The target is the toxin Doc from Candidatus Anoxychlamydiales bacterium.

Target sequence: MKTYFLSYEQILFIHKNQIKNYGGIYSIRDKNLLKSAIAQPKITFKGKYLHPNIFQMAAAYLFHIVNNHPFIDGNKRTGLVAALIFLEINNIVFKESNEKVEKNVLKIAQGKMDKNEIAIWLKSRSK

Starting minibinder sequence: MDIFIVLLKRLLGVDVEEIIKNDEKAREKFDNFLRFLKEEIEKFDDDDDEEDDEKFVDKMFDKMDEFVEELK

All structures and changes in binding described here are computed predictions, not measurements.

The first design makes the substitution Phe61Met in helix 4 of the binder, where the phenylalanine lies against the target's Phe13, Lys16 and Asn17. It is expected to be a stronger binder than the starting sequence and becomes the baseline, the best design so far. Methionine keeps the same neighbors, so its flexible chain may simply fit among them more easily than a rigid ring.

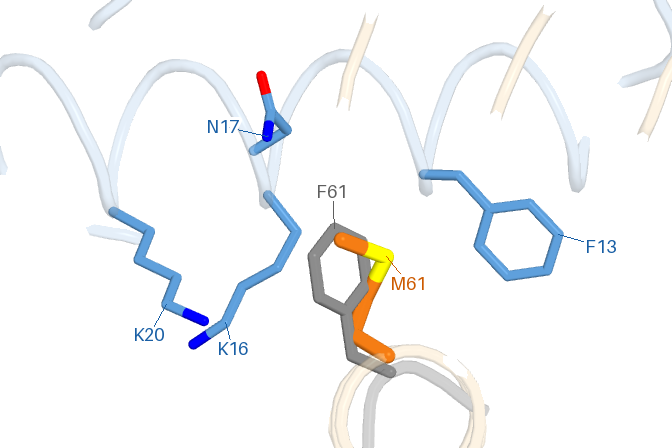
Phe61Met, with the old side chain in gray, the new one in orange, and target residues Phe13, Lys16, Asn17 and Lys20 in blue. Here and below, any dashes link polar atoms that lie close in one sampled model; the text counts only contacts that most of the models share.

Asp58Asn alters a nearby binder residue that forms a salt bridge with target Lys16 and touches Tyr26. The result is expected to be a much weaker binder. Asparagine still hydrogen-bonds to Lys16, but the charge pairing and the Tyr26 contact are gone, suggesting that a neutral amide is a poor substitute for the carboxylate.

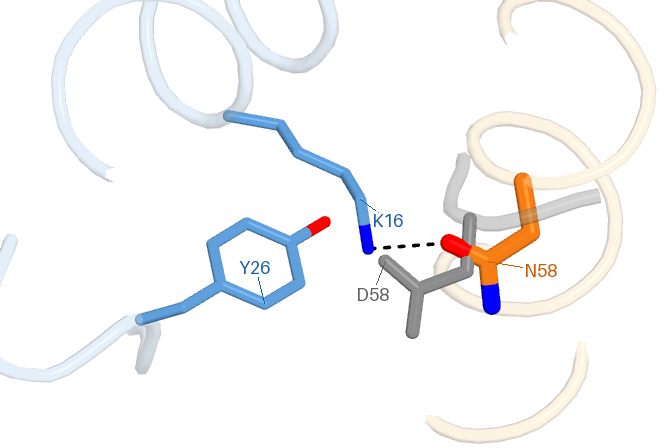
Asp58Asn beside target Lys16 and Tyr26.

In helix 1, Leu11Phe enlarges a binder residue that rests on the target's Ile14 and Asn17 and hydrogen-bonds to the latter through its backbone. A weaker binder is expected, so leucine stays. The ring keeps both neighbors and reaches target Ile85, but the hydrogen bond disappears. The extra bulk may shift how the helix sits.

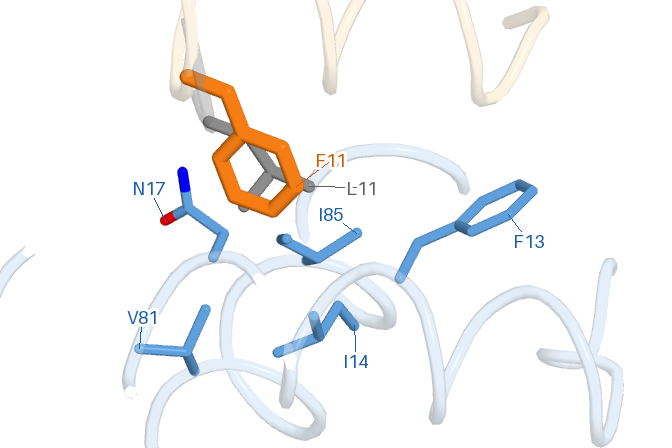
Leu11Phe among target Phe13, Ile14, Asn17, Val81 and Ile85.

Val6Ala shortens a binder side chain nestled against target Ile85, Glu88 and Ile89. This design is expected to be a far weaker binder. Its position on the target cannot be modelled reliably, so the new contacts are unknown. Valine's methyl groups plausibly cover the isoleucines in a way alanine cannot.

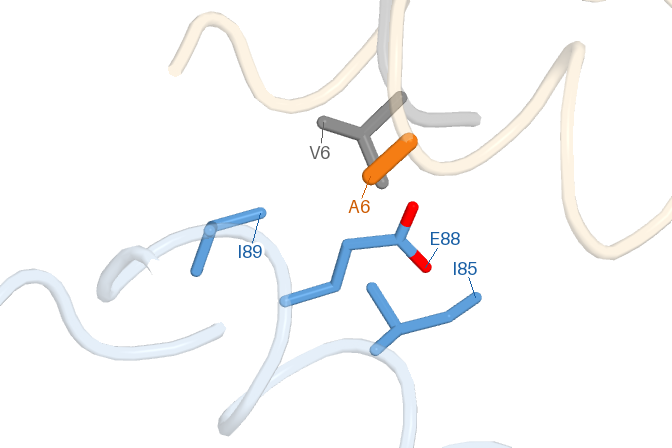
Val6Ala with target Ile85, Glu88 and Ile89.

The next design combines Val6His, Asp46Tyr, Asp47Tyr and Glu54Tyr. Binder Val6 occupies the patch just described. In the binder's loop, Asp46 contacts target Tyr8, Lys31 and Lys35, and Asp47 grazes Lys31, while binder Glu54 lies along target residues Tyr26 to Ile28. The combination is expected to be a much weaker binder, and yields no trustworthy complex. A polar ring among the isoleucines or lost negative charge near the lysines could each be responsible.

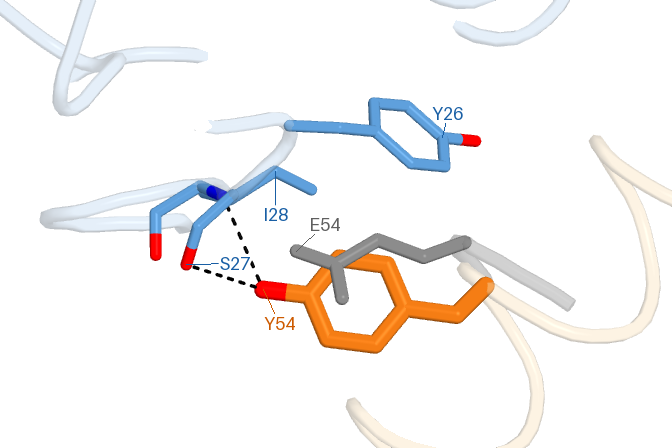
Glu54Tyr with target Tyr26, Ser27 and Ile28.

Phe4Tyr adds a hydroxyl to a binder ring that leans on target Phe13. The design is expected to be a stronger binder, and Tyr4 joins Met61 in the baseline. Tyrosine preserves the aromatic contact while also touching and hydrogen-bonding to target Gln10. The gain probably comes from reaching this polar neighbor without giving up the ring.

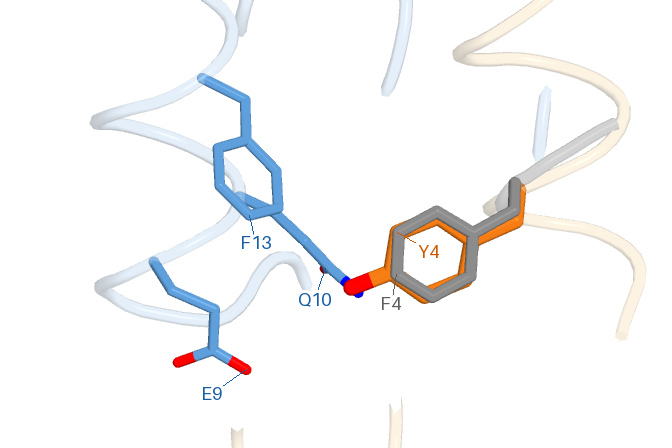
Phe4Tyr near target Glu9, Gln10 and Phe13.

Ile3Pro, Ile41Val, Asp46Pro and Asp48Gly are made together. Binder Ile3 touches target Gln10 and Ile89, and Ile41 touches target Glu9; Asp46 pairs with target Lys35, and Asp48 only brushes target Lys31. A stronger binder is expected, and all four substitutions are carried forward.

Pro3 makes little contact and Val41 stays on Glu9. Pro46 rests on target Tyr8, and the backbones of Pro46 and Gly48 hydrogen-bond to Lys31, with Pro46 also reaching Lys35. Binder Asp47 takes over the Lys35 salt bridge, and binder Lys9 pairs with target Glu88. Rigid proline and flexible glycine may help the loop present its backbone to the lysines, although no substitution is tested alone.

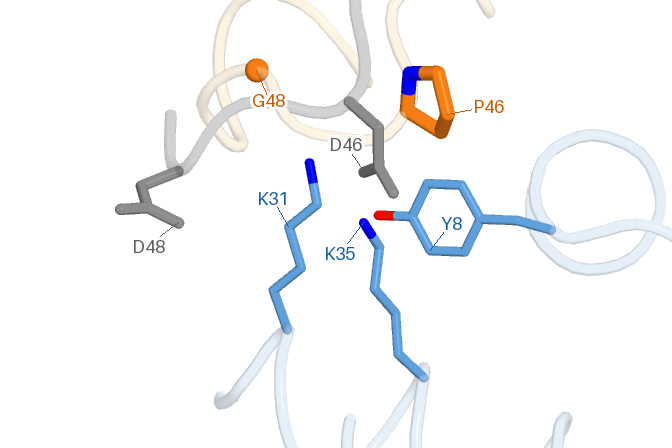
Asp46Pro and Asp48Gly with target Tyr8, Lys31 and Lys35.

Another design brings together Arg10Tyr, Leu12Tyr and the reversion Val41Ile. Binder Arg10 touches target Ile85 and forms a salt bridge with Glu88; binder Leu12 has no lasting target contact, and Val41 meets target Glu9. This is expected to be a stronger binder and becomes the baseline. Tyr10 spreads over target Leu84, Ile85 and Glu88, hydrogen-bonding to the glutamate, while Tyr12 stays off the target and Ile41 keeps Glu9. Broader nonpolar coverage at position 10 may help, but its share of the gain is unknown.

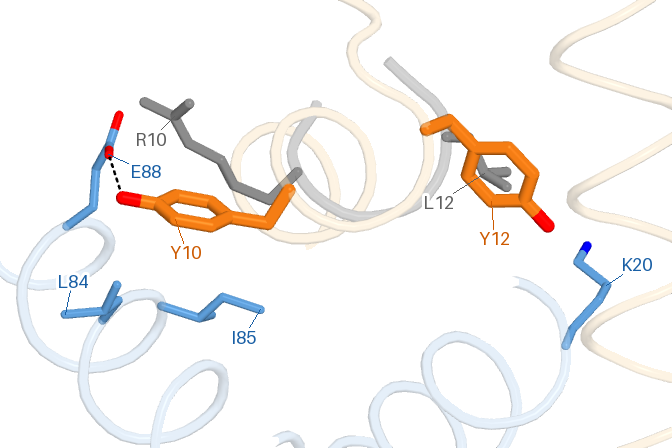
Arg10Tyr and Leu12Tyr with target Lys20, Leu84, Ile85 and Glu88.

Tyr4Gln, Leu11Met, Phe44Ser and Glu54Gln follow. In the baseline, binder Tyr4 lies on target Gln10 and Phe13, Leu11 on target Phe13, Ile14 and Asn17, Phe44 on target Tyr8 and Glu9, and Glu54 on target Tyr26. The design is expected to be a far weaker binder. Gln54 holds on to Tyr26, but Gln4 scarcely reaches its neighbors, Met11 touches only Asn17, and Ser44 loses contact. Reduced hydrophobic packing at several sites is the likely cost.

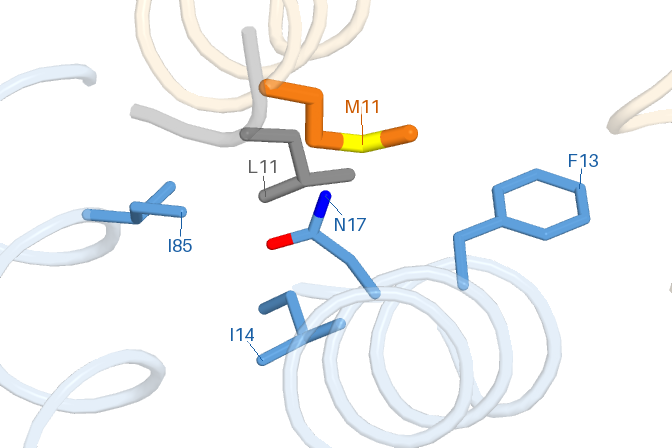
Leu11Met among target Phe13, Ile14, Asn17 and Ile85.

Leu11Phe is now tried on the current baseline, where the leucine contacts target Phe13, Ile14 and Asn17. This time the design is expected to be a comparable binder, and it is not adopted. Phenylalanine keeps those neighbors and again loses the backbone hydrogen bond to Asn17. That loss alone therefore seems not to explain the earlier result; tolerance for the ring may depend on the surrounding binder residues.

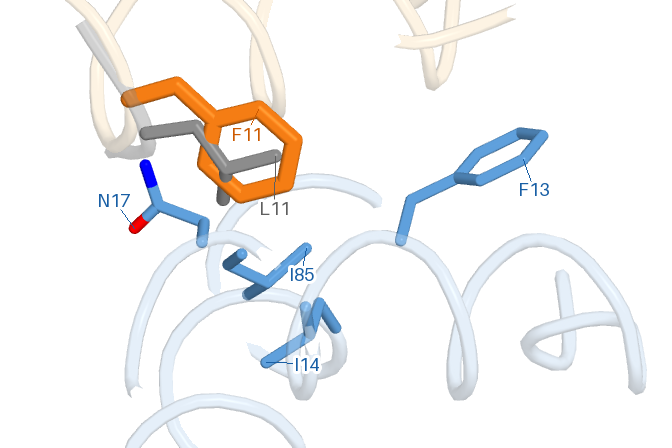
Leu11Phe with target Phe13, Ile14, Asn17 and Ile85.

Tyr4Leu, Phe44Met and Asp65Asn replace the binder's ring on target Gln10 and Phe13, its ring on target Tyr8 and Glu9, and its salt-bridge partner for target Lys20. A much weaker binder is expected. Leu4 and Asn65 make no persistent contact, and Met44 retains only Glu9. Hydrophobic chains may be unable to stand in for the flat rings, though the lost charge could also account for the result.

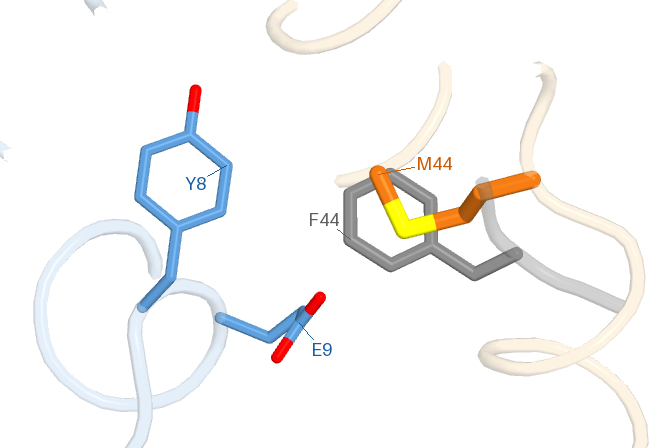
Phe44Met beside target Tyr8 and Glu9.

Asp49Trp places a large ring at a binder loop position that only skims target Lys31. The design is expected to be neither a stronger nor a weaker binder, and the baseline stands. Tryptophan makes the same marginal contact, so its bulk apparently finds nothing to cover.

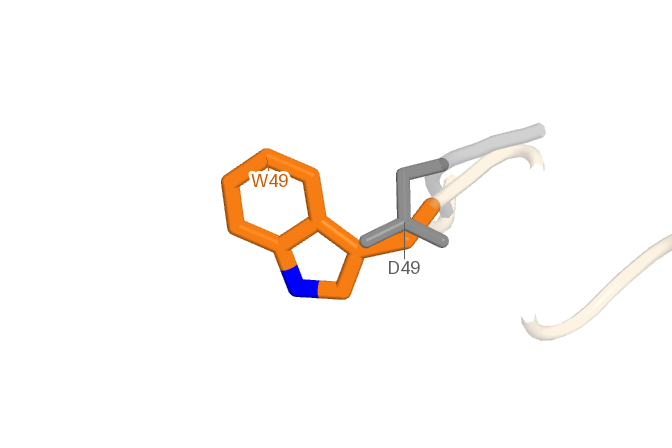
Asp49Trp, with no target residue near enough to be drawn.

Phe44Pro changes only the binder loop residue that covers target Tyr8 and Glu9. It is expected to give a weaker binder. Proline does not engage the target, which supports a role for the ring, although its constrained backbone may also reshape the loop.

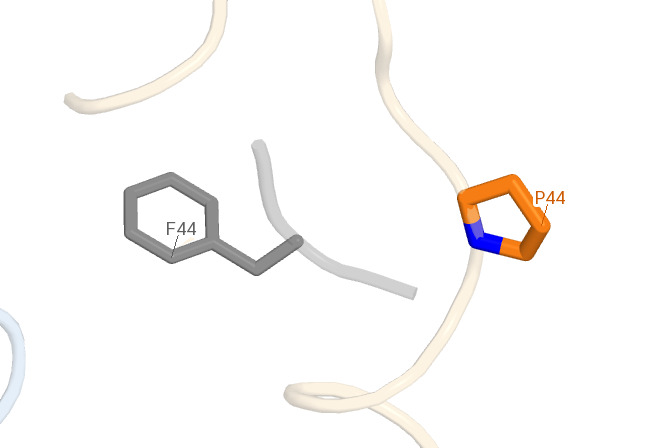
Phe44Pro, with the old binder superimposed on the new pose and no target residue near enough to be drawn.

The next design carries Leu11Ala, Glu54Met and Phe56Ser. Binder Leu11 sits on target Phe13, Ile14 and Asn17, Glu54 on target Tyr26, and Phe56 on target Glu9 and Phe13. It is expected to be a much weaker binder. Met54 extends along target Tyr26, Ser27 and Ile28, but Ala11 keeps only Phe13, Ser56 disengages, and binder Tyr4 leaves Phe13. Uncovering the area around this target ring probably outweighs anything methionine adds.

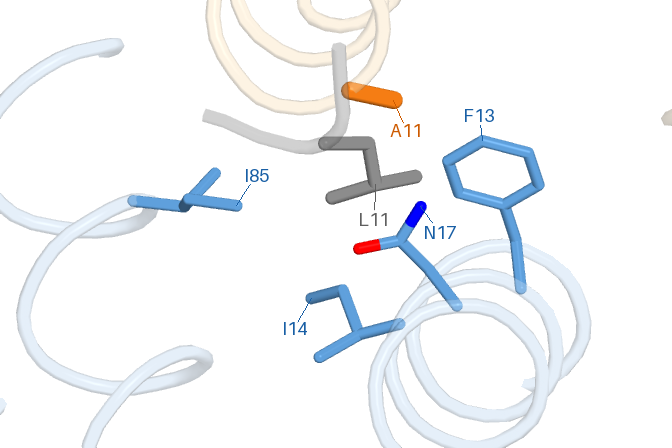
Leu11Ala among target Phe13, Ile14, Asn17 and Ile85.

Val6Leu is combined with Glu50Arg, Asp53Phe and Glu54Asp. Binder Val6 touches target Ile85, Glu88 and Ile89, Glu50 meets target Ile28 and Lys31, and Glu54 meets target Tyr26. Binder Asp53 hydrogen-bonds to the target's Tyr8, touches its Leu12 and pairs with its Lys31. A far weaker binder is expected, with no dependable placement on the target. Replacing acids near Lys31 with a positive charge and a nonpolar ring is a plausible cause, as is crowding at position 6.

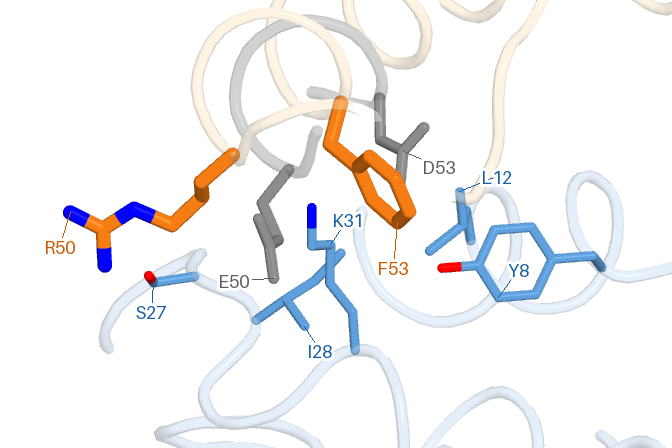
Asp53Phe and Glu50Arg with target Tyr8, Leu12, Ser27, Ile28 and Lys31.

Glu54Ile alone removes the charge from the binder residue lying against target Tyr26. The result is expected to be a similar binder, and glutamate is retained. Isoleucine rests on the same ring, suggesting that this contact does not depend on an acid.

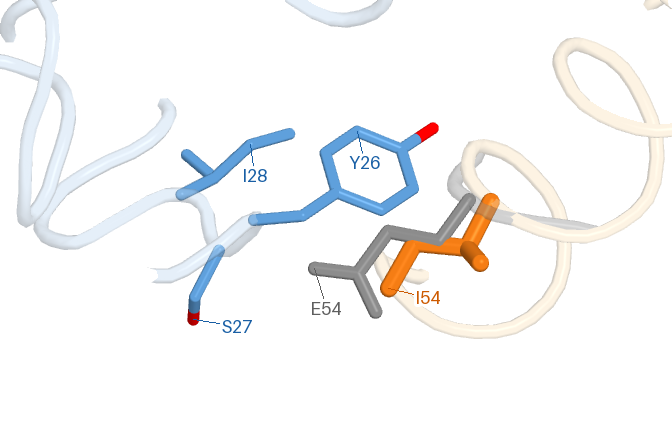
Glu54Ile beside target Tyr26, Ser27 and Ile28.

Glu50Leu, Met60Val and Met64Gln all fall in the binder's helix 4. Glu50 contacts target Ile28 and Lys31, and both methionines press on target Phe13. This design is expected to be a much weaker binder. Leu50 and Val60 keep their partners, whereas Gln64 and binder Leu7 lose Phe13. Thinner packing around that ring may be responsible, along with the missing charge near Lys31.

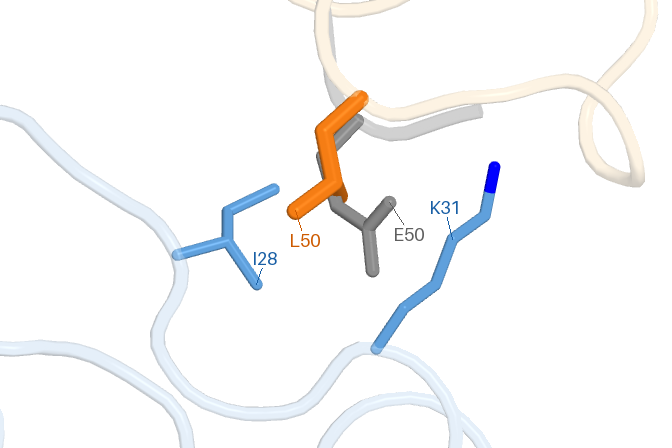
Glu50Leu with target Ile28 and Lys31.

The reversions Tyr4Phe and Tyr10Arg are joined by Leu11Tyr and Glu39Asp. Binder Tyr4 touches target Gln10 and Phe13, Tyr10 covers target Leu84, Ile85 and Glu88, and Leu11 meets target Phe13, Ile14 and Asn17; binder Glu39 has no regular partner. The design is expected to be a far weaker binder. Phe4 keeps its neighbors, Arg10 pairs with Glu88, and Asp39 remains out of contact. Tyr11 leaves Phe13 and Ile14 and lies against target Asn17 and Val81, hinting that a large, polar-tipped ring fits poorly, though the reversions may contribute.

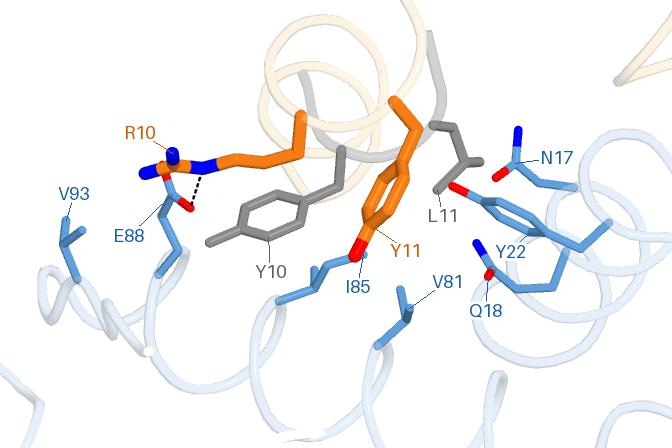
Leu11Tyr and Tyr10Arg with target residues including Asn17, Val81, Ile85 and Glu88.

Tyr10Arg is also tried with Val6Ile, Lys25Val and Asn32Gln. Binder Val6 and Tyr10 together cover target Leu84, Ile85, Glu88 and Ile89, while binder Lys25 and Asn32 make no sustained target contact. A binder of about equal strength is expected, leaving the baseline unchanged. Ile6 touches Glu88 and Ile89, Arg10 lies on Ile85 and pairs with Glu88, and Val25 and Gln32 stay clear. Arginine thus appears workable in this setting, a caution against crediting the earlier gain to Tyr10 alone.

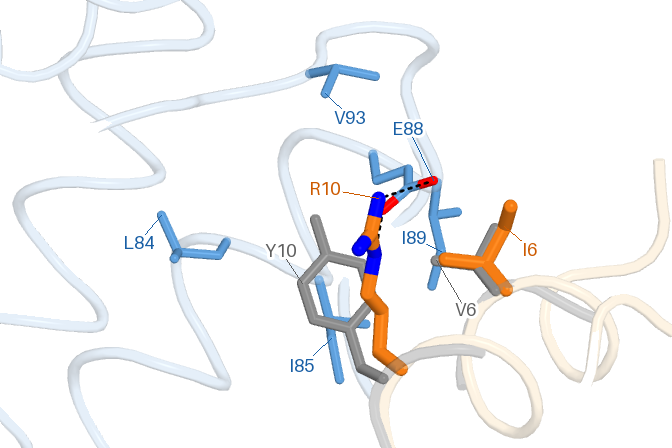
Tyr10Arg and Val6Ile with target Leu84, Ile85, Glu88, Ile89 and Val93.

The best design overall carries Ile3Pro, Phe4Tyr, Arg10Tyr, Leu12Tyr, Asp46Pro, Asp48Gly and Phe61Met. It is expected to be a much stronger binder than the starting sequence, and its interface is predicted with confidence.

Final sequence: MDPYIVLLKYLYGVDVEEIIKNDEKAREKFDNFLRFLKEEIEKFDPDGDEEDDEKFVDKMMDKMDEFVEELK

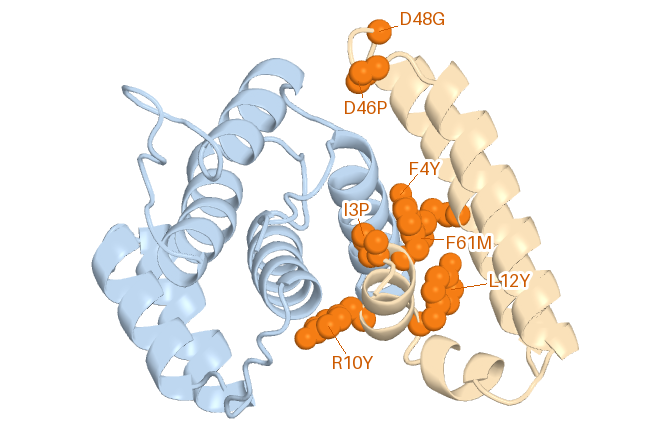
The whole final complex, with the target in pale blue, the binder in pale orange and side chains that differ from the start as orange spheres.

The predictions favor a binder that surrounds the target's Phe13 with hydrophobic side chains, here Tyr4, Leu7 and Leu11 from helix 1 and Phe56, Val57, Met60, Met61 and Met64 from helix 4. Single substitutions support tyrosine at position 4 and methionine at 61, and no design replacing Leu11 improves on it. Against the target's Ile85, Glu88 and Ile89, they favor valine, or perhaps isoleucine, at position 6, and a residue at 10 that combines packing with a polar tip, such as tyrosine or arginine.

Elsewhere, the favored binder keeps a ring at position 44 against target Tyr8 and Glu9, followed by a loop whose Pro46 and Gly48 offer backbone hydrogen bonds to the target's lysines. Acids at binder positions 47, 53, 58 and 65 meet target Lys35, Lys31, Lys16 and Lys20, respectively, with the clearest evidence for Asp58. Positions 49 and 54 appear more tolerant. The predictions argue against shrinking Val6, neutralizing Asp58 or removing the Phe44 ring and, less directly, against small or polar replacements around target Phe13.